# Designing a Helical Minibinder against a Sugar Phosphate Isomerase/Epimerase

The target is a sugar phosphate isomerase/epimerase from Alphaproteobacteria, possibly a single domain of it.

Target sequence: MHRGRRAGAHHRLRRRAGAGTVDGPADLNGVPAKFRGIALHTWTVDTTPLDAALAAAKAGGCDAVELRRIDFTRNANALDLVKQSGLPVACVGVEPGWIFSSKGEEQERLFGVFRESCQATVALGCPTLMSAMGPGSASLDEAVANMRRAGDIAGEFGLKLAVEYQFLHPVMKSLDIVRDAVRKADSGSVGLLLDAYHLQRGGRSGGAFEDVPAAEIFYVQFSDVPDAPPNGPPPVDRLPPGKGVADWSGLLRGLAAKNYTGYLSYEAPNPAHWARPAADVAREGAEAMRAEIGHAFGR

Starting binder sequence: LTIDLSDPENRRKYTNMIYFLAFMGPMYLKQFEDEDPEDVKKRATKALRESERLYLKVEFGFSEEEVAGV

The predicted pose of the binder on its target:
Amino acid sequence: MHRGRRAGAHHRLRRRAGAGTVDGPADLNGVPAKFRGIALHTWTVDTTPLDAALAAAKAGGCDAVELRRIDFTRNANALDLVKQSGLPVACVGVEPGWIFSSKGEEQERLFGVFRESCQATVALGCPTLMSAMGPGSASLDEAVANMRRAGDIAGEFGLKLAVEYQFLHPVMKSLDIVRDAVRKADSGSVGLLLDAYHLQRGGRSGGAFEDVPAAEIFYVQFSDVPDAPPNGPPPVDRLPPGKGVADWSGLLRGLAAKNYTGYLSYEAPNPAHWARPAADVAREGAEAMRAEIGHAFGR
Amino acid sequence: LTIDLSDPENRRKYTNMIYFLAFMGPMYLKQFEDEDPEDVKKRATKALRESERLYLKVEFGFSEEEVAGV
């Protein structure tokens, strides 16, 4: 009866297998899924000071962190803290400092701030920024122009800029529209961020992104979705994988079919997470995602 | 300017638009928190009105003339 579930069997290694990639069965083309690792997004532990959040990511078995501009504006020593942590930085979010919906008098200031974010991202050895649409009155065509300009700036630094579809945005109201805007921006530095939460809420469950070319997928964020209406904008009802209604096997197999080898970033803002020790929250998200990888690929 | 809110799809679109507009003000303030607050408030108010007009055109197909009074 007692089998020592972790000995000798690959699905049995979950508790003793540390951080990092999990070997899985071949996908449709015979290539195993090889994700670079699991990142902790600082919003998941937003009530934890940055130095403690970095320590929690390590203690929780995360392979990297995802930062935001707010981590730098609220911590004068943020660059030093991140470098001293030894954690890779998977992505730097521009927030606050969204640029794509900007119009008029504030554009020059916001693009100046974006250039500063590019400088910080390079200084961290991070190859990728991200931005959602953010606030502002830019039309679809004006947002395309903003994406193109931001792409030119990011390209000067050798950086990639991942545009996030968010299901609540009234102008960019579907993944199709965001993707079309990114394609119209026509920049090798601009691509998509796929956020599992927003995809699920927007009607793109599981692997329902077959129509997105692999080359356009720059970064991936994840959290699970409760079987309930969203509790905001912004929704802060996000759950660890397996606690909601998302189809993780479908999503993970879809990413593998696209040969996505980047980070999977745990972005799960929730008062329930903010009320707990950050290391426990980080561990829960990382272990849950590793379990879903094992399920998807037969380990 | 009239939206038939008895239609469930119109109710969903309108509700989402209003929620996003209500969130937009704090996002503007956060982006420009190092500037003069009264100037930022004026710009945010203008941007909020412009965004509402844009969202009405995009979500409900109103013309520029129809939203000019918003």
């Amino acid at each position: 009866m007692h089998r020592g579930r972790r000995a000798g069997a690959h699905h049995r290694l979950r508790r003793r297998a540390g951080a990092g990639t999990v070997d899985g069965p071949a996908d449709l083309n015979g290539v195993p899924a090889k994700f670079r690792g699991i990142a902790l997004h600082t919003w998941t532990v937003d009530t934890t000071p940055l130095d403690a959040a970095l320590a929690a990511a390590k203690a929780g078995g995360c392979d990297a962190v995802e930062l935001r501009r707010i981590d730098f504006t609220r911590n004068a020593n943020a660059l030093d803290l991140v470098k001293q942590s030894g954690l890779p930085v998977a992505c730097v979010g521009v927030e606050p400092g969204w640029i794509f919906s900007s119009k008029g008098e504030e554009q020059e200031r916001l693009f100046g701030v974006f250039r500063e974010s590019c400088q910080a991202t390079v200084a961290l050895g991070c190859p990728t920024l991200m931005s959602a649409m953010g606030p502002g009155s830019a039309s679809l065509d004006e947002a395309v122009a903003n994406m193109r300009r931001a792409g030119d700036i990011a390209g000067e630094f050798g950086l990639k800029l991942a545009v996030e579809y968010q299901f609540l945005h009234p102008v960019m109201k579907s993944l199709d529209i965001v993707r079309d805007a990114v394609r119209k921006a026509d920049s090798g530095s601009v691509g998509l961020l796929l956020d599992a939460y927003h995809l699920q809420r927007g009607g793109r469950s599981g692997g329902a992104f077959e129509d997105v070319p692999a080359a356009e997928i720059f970064y991936v964020q994840f959290s699970d979705v409760p079987d309930a209406p969203p509790n905001g904008p912004p929704p802060v009802d996000r759950l660890p994988p397996g606690k909601g209604v998302a189809d993780w096997s479908g999503l993970l197999r879809g990413l593998a079919a696209k040969n996505y080898t980047g980070y999977l970033s745990y972005e799960a803002p929730n008062p329930a997470h903010w009320a707990r020790p950050a290391a426990d929250v980080a561990r829960e998200g990382a272990e849950a995602m590793r379990a879903e990888i094992g399920h998807a690929f037969g380990r | 300017l009239t939206i038939d809110l008895s239609d469930p799809e119109n109710r969903r679109k309108y509700t989402n638009m209003i929620y996003f507009l209500a969130f937009m003000g704090p996002m503007y303030l956060k982006q420009f928190e190092d500037e003069d607050p009264e100037d930022v408030k004026k710009r945010a108010t203008k941007a909020l009105r412009e965004s509402e007009r844009l969202y009405l055109k995009v979500e409900f197909g109103f013309s520029e003339e129809e939203v000019a009074g918003v």

Every structure and binding outcome below was calculated by computer; none was measured in a laboratory.

## L to H at position 54, E to K at position 59

Both mutations sat on the binder's second helix. L54 packed against the target's S137, S139 and V171. E59 lay against the target's P170 and formed a salt bridge with its K173.

The variant came out far behind the starting design in the prediction, so the start was kept. The model did not settle on a reliable arrangement, leaving no new contacts to read. A likely factor is charge: K59 would bring a positive group toward the target's positive K173.

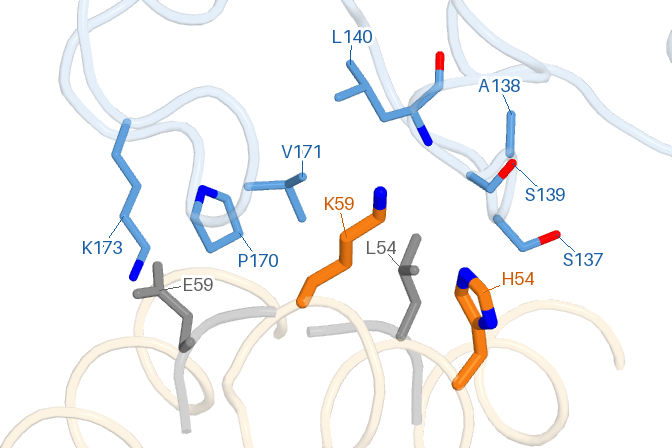
Close-up of L54 to H and E59 to K near the target's S137, A138, S139, L140, P170, V171 and K173, with the old side chains gray, the new ones orange and the target's residues blue. Here and below, any dashes link polar atoms that lie close in one sampled model; the text follows the consensus of the predictions, so the two can differ.

## E to H at position 50, E to K at position 59

Again from the starting design, this variant paired the same change at 59 with a new one at 50. The binder's E50 hydrogen-bonded to the target's S137, while E59 held its salt bridge with K173.

In silico, the variant underperformed the start by a large margin and was dropped. Its pose was too uncertain for contacts to be assigned. Here too, lysine at 59 probably replaced attraction to K173 with repulsion, though the change at 50 was not tested apart from it.

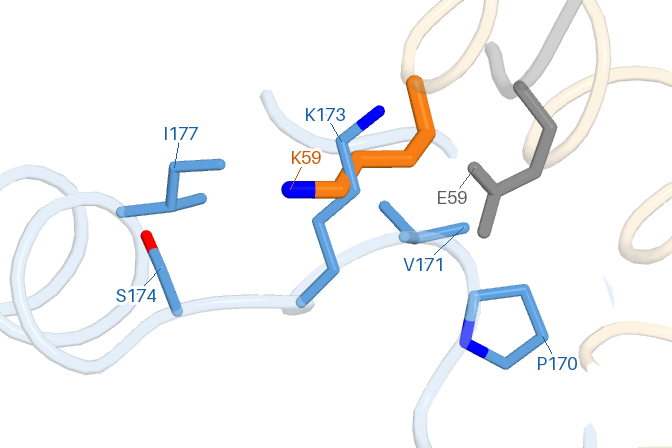
Close-up of E59 to K, laid onto the earlier design's pose, with the target's P170, V171, K173, S174 and I177.

## M to E at position 27, E to N at position 59

The binder's M27, on the first helix, packed against the target's W98, G134 and P135. E59 was still the partner of the target's K173.

Predicted affinity decreased sharply, and the starting design remained the best so far. No dependable pose emerged. Asparagine is neutral, so it could not replace the salt bridge to K173; that may have contributed, alongside the new charge at 27.

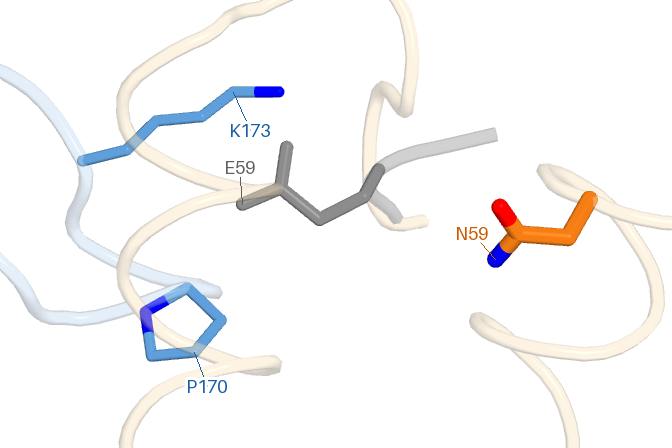
Close-up of E59 to N, laid onto the earlier design's pose, with the target's P170 and K173.

## Q to A at position 31, E to D at position 64

In the starting design, Q31 on the first helix packed against the target's P96, G97, W98 and P135, and its side chain hydrogen-bonded to the backbone of W98. E64, on the third helix, had no lasting contact with the target.

This variant ranked better than the start and became the best design so far. The binder's pose shifted. A31 still touched the target's P96, and its backbone now hydrogen-bonded to R69. Elsewhere, the binder's F23 gained P235, and both M24 and Y28 gained W98; M24 gave up G136, and M27 gave up G134 and P135. The smaller alanine may have allowed the shift. D64 still made no steady contact, so the interface offers no sign that it helped.

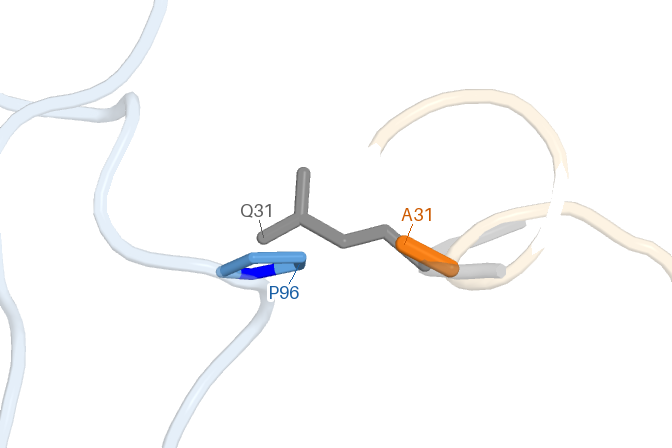
Close-up of Q31 to A, with the old binder laid onto the new pose, beside the target's P96.

## N to V at position 16, E to V at position 33

Working now from the design with A31 and D64, this variant changed N16, which packed on the target's L168, and E33, which formed a salt bridge with the target's R74.

It was computed to be strongly unfavorable, and the best design so far stood. The model gave no trustworthy placement for either valine. Valine carries no charge, so the pairing with R74 could not survive, a plausible part of the loss.

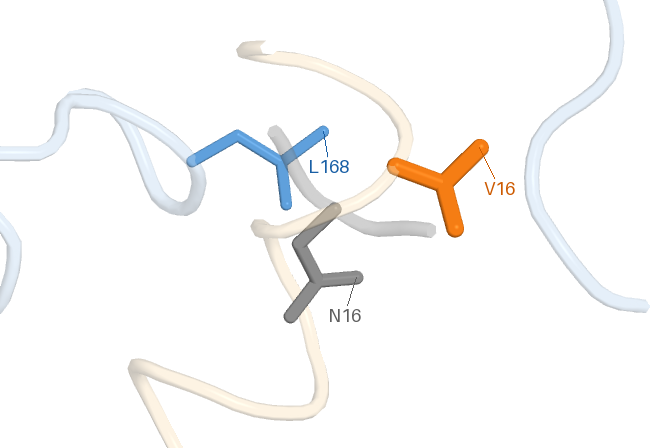
Close-up of N16 to V, laid onto the earlier design's pose, with the target's L168.

## A to W at position 31, D to Y at position 34

A31 contributed its backbone hydrogen bond to the target's R69 and its contact with P96. D34, in the loop after the first helix, only grazed the target's R69 and T73.

The variant ranked far worse than the best design so far and was not carried forward. Yet both new residues found contacts: W31 packed on the target's P96 and L110, and Y34 packed on I70 and T73 with a hydrogen bond to T73. In exchange, the binder's N16 lost L168, F23 lost P235 and F32 lost R69. The bulk of tryptophan may have disturbed these neighbors, but the contacts do not fully explain so large a drop.

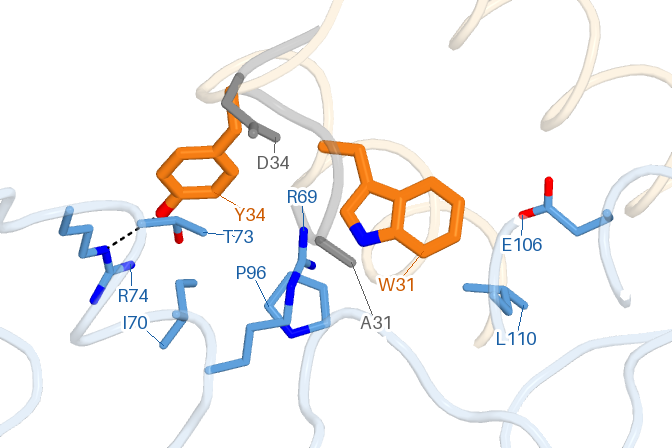
Close-up of A31 to W and D34 to Y, with the old binder laid onto the new pose, near the target's R69, I70, T73, R74, P96, E106 and L110.

## R to W at position 43, A to F at position 47

On the binder's second helix, R43 made a salt bridge with the target's E106 while also lying close to R109, which has the same charge. A47 packed on the target's P135.

In the prediction this variant fell far behind, leaving the best design so far unchanged. The new side chains could not be placed with any certainty. Tryptophan lacks arginine's positive charge, so losing the attraction to E106 is one reasonable suspect; the phenylalanine at 47 is another.

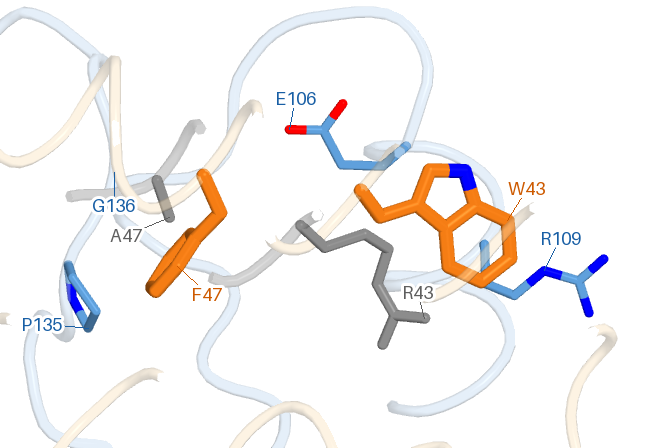
Close-up of R43 to W and A47 to F near the target's E106, R109, P135 and G136.

## Y to V at position 19, S to W at position 51

The binder's Y19 packed on the target's L168, G232 and P233. S51 touched P135, and its side chain hydrogen-bonded to the backbone of G136.

Predicted affinity dropped by a wide margin, and the mutations were discarded. V19 kept only P233. W51 packed on the target's P135, G136 and S137, but the hydrogen bond was gone. The pose also moved, costing the binder's N16 its contact with L168, F23 its contact with P235 and Y28 its contact with W98. Valine is smaller than tyrosine and has no ring, which probably explains the thinner contact at 19.

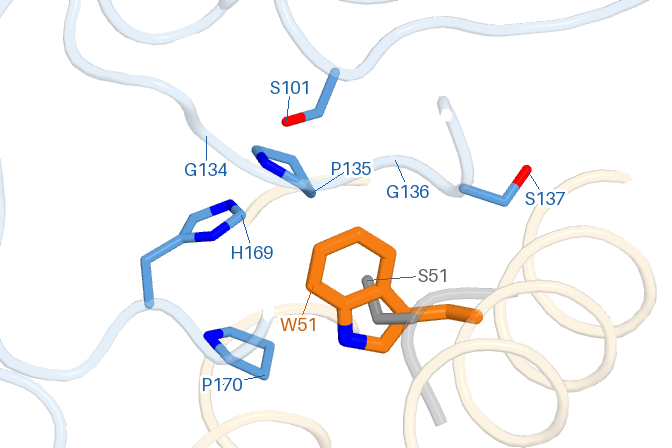
Close-up of S51 to W near the target's S101, G134, P135, G136, S137, H169 and P170.

## F to W at position 20, K to F at position 30

F20 packed on the target's H169 and P170. K30 paired with the target's D46 in a salt bridge and packed on I70, although the like-charged R68 and R74 were close by.

The best design so far outperformed this variant decisively in silico. W20 actually gained ground, touching the target's G134, P135, H169 and P170 and hydrogen-bonding to the backbone of L168. F30 packed only on P96. In the shifted pose, the binder's M27 gained P135, R43 packed on E106 and S51 hydrogen-bonded to the backbone of S137, while F23 lost P235 and both M24 and Y28 lost W98. The uncharged F30 could not pair with D46, which may have outweighed the gains.

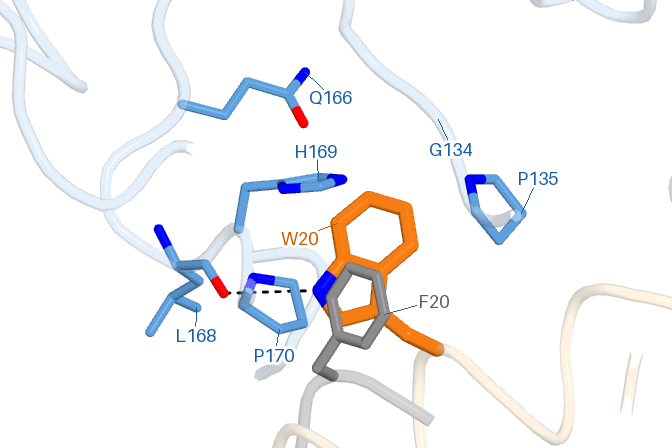
Close-up of F20 to W near the target's G134, P135, Q166, L168, H169 and P170.

## F to N at position 20, A to P at position 47

This variant returned to F20, beside the target's H169 and P170, and to A47, beside P135.

It came out far behind in the prediction, and the best design so far was retained. No stable interface could be read from the model. Proline fits poorly within a helix, so P47 may have harmed the binder's own fold; the swap of an aromatic ring for a small polar group at 20 was not tested separately.

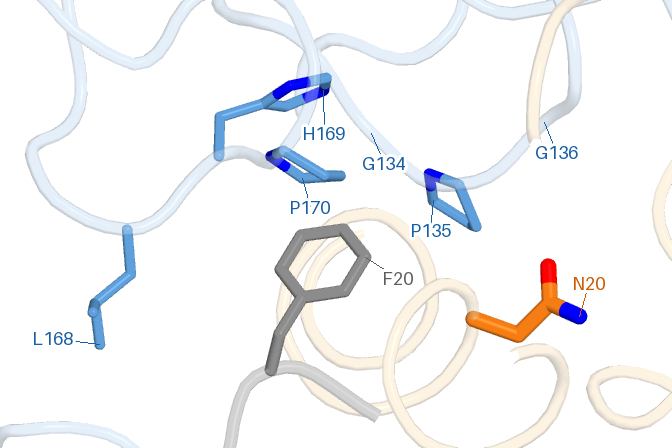
Close-up of F20 to N, laid onto the earlier design's pose, with the target's G134, P135, G136, L168, H169 and P170.

## Y to L at position 28, K to R at position 30

The binder's Y28 packed on the target's W98 and hydrogen-bonded to E106. K30 held its salt bridge with D46.

The pair was computed to be highly unfavorable and went no further. The modelled complex was too unsure to show what replaced the old contacts. Arginine keeps the positive charge at 30, so charge loss cannot be the reason there. Leucine, however, has no hydroxyl with which to keep the hydrogen bond to E106.

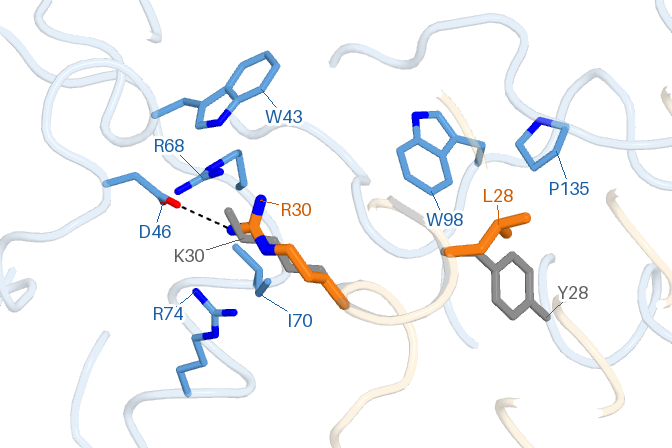
Close-up of Y28 to L and K30 to R near the target's W43, D46, R68, I70, R74, W98 and P135.

## Y to V at position 28, A to W at position 31

Position 28 changed again, this time alongside 31. Y28 still contacted the target's W98 and E106, and A31 still touched P96 and held R69 through its backbone.

This variant ranked far worse, so Y28 and A31 stayed. Once more, the prediction failed to converge on a usable pose. Valine, like leucine, cannot hydrogen-bond to E106 through its side chain, though the bulky W31 could equally be involved.

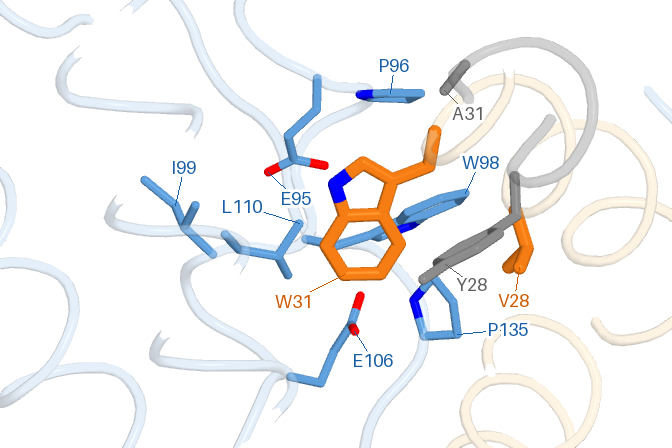
Close-up of Y28 to V and A31 to W, laid onto the earlier design's pose, with the target's E95, P96, W98, I99, E106, L110 and P135.

## P to K at position 26, L to E at position 54

The binder's P26, on the first helix, had no steady contact with the target. L54 packed on the target's S137 and V171.

Predicted affinity increased, and this variant became the new best design so far. K26 packed on the target's P234, and its side chain hydrogen-bonded to the backbone of P233. E54 exchanged its predecessor's contacts for A138. Elsewhere, the binder's M27 gained P234, L48 gained W98 and Y55 hydrogen-bonded to the backbone of P135, while E50 lost S137. Lysine's polar side chain offers a hydrogen bond that proline's cannot, a likely benefit, but the two mutations were never separated.

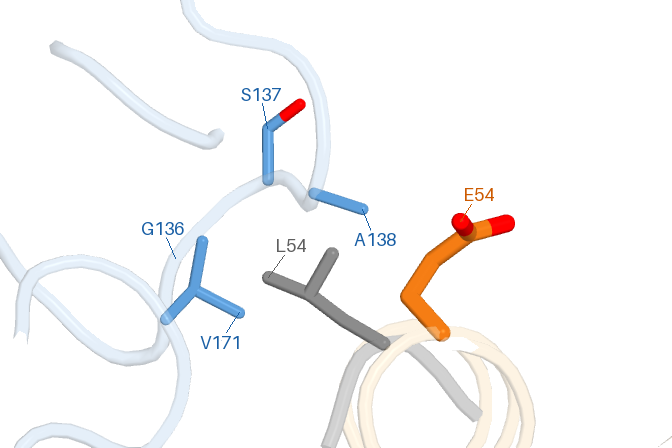
Close-up of L54 to E near the target's G136, S137, A138 and V171.

## F to Y at position 32, A to V at position 47

Starting from the design that now also carried K26 and E54, this variant altered F32, which packed on the target's R69, P96, L110 and V113, and A47, which packed on W98.

It underperformed the best design so far by a large margin in silico. Y32 made only light contact with the target's R69, G97, E106, R109 and L110, while V47 packed on E106 and P135. The binder's M27 gained W98, E54 gained S137 and E59 packed on K173, but N16 lost L168, and Y19 lost both P235 and its hydrogen bond to the backbone of N231. Tyrosine's added hydroxyl may suit the nonpolar surroundings of L110 and V113 poorly.

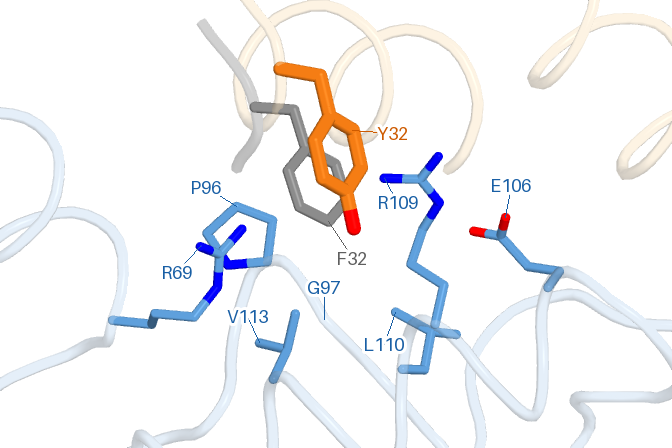
Close-up of F32 to Y near the target's R69, P96, G97, E106, R109, L110 and V113.

## F to L at position 32, S to A at position 51

F32 was changed once more, together with S51, which packed on the target's P135.

The variant ranked far worse, and the best design so far was kept. L32 had no lasting contact with the target, and A51 only brushed G136 and S137. The binder's M27 gained W98 and P135, and E54 gained S139, but Y19 lost P235 and its hydrogen bond to N231's backbone, and F23 lost P235. Leucine is nonpolar but lacks phenylalanine's ring, which may be why it failed to fill the same place.

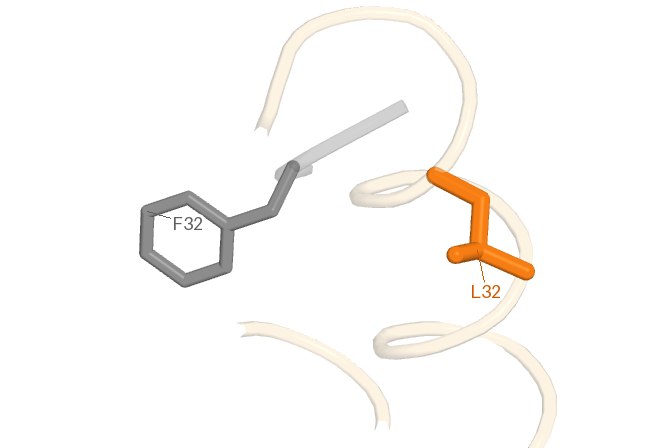
Close-up of F32 to L, with the old binder laid onto the new pose and no target residue close enough to be drawn.

## The best design overall

The best design overall carries K26, A31, E54 and D64, and is predicted to rank far better than the start.

Final binder sequence: LTIDLSDPENRRKYTNMIYFLAFMGKMYLKAFEDEDPEDVKKRATKALRESEREYLKVEFGFSDEEVAGV

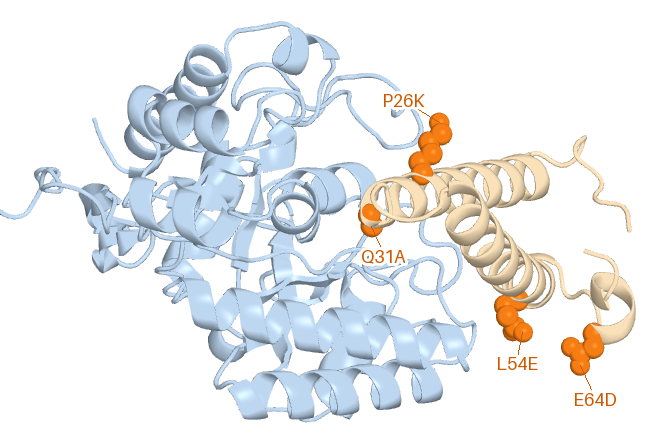
The whole final complex, with the target pale blue, the binder pale orange and the side chains that differ from the start shown as orange spheres.

## What this target wants from a binder

The predictions favor a first helix rich in aromatic side chains. At 32, phenylalanine meets the target's P96, L110 and V113; tyrosine and leucine both accompanied large losses. At 28, tyrosine combines contact with W98 and a hydrogen bond to E106, which neither leucine nor valine can supply. Y19 and F20 also look worth keeping, although W20 made good contacts and its partner mutation may have been at fault.

Charges should complement the target's: E59 faces K173, E33 faces R74, R43 faces E106 and K30 faces D46. Avoid reversing or removing them, while remembering that K30 to R kept its charge and still came in a losing pair.

Position 31 appears to favor a small residue, since alanine came with an improvement and tryptophan with two large losses. Alanine at 47 is also the cautious choice: phenylalanine, proline and valine all appeared in losing pairs. Lysine at 26 and glutamate at 54 improved the prediction together, so their separate worth is unknown.

Nearly every lesson here comes from paired mutations. Single changes at 20, 30, 47 and 54 would be the most informative next tests.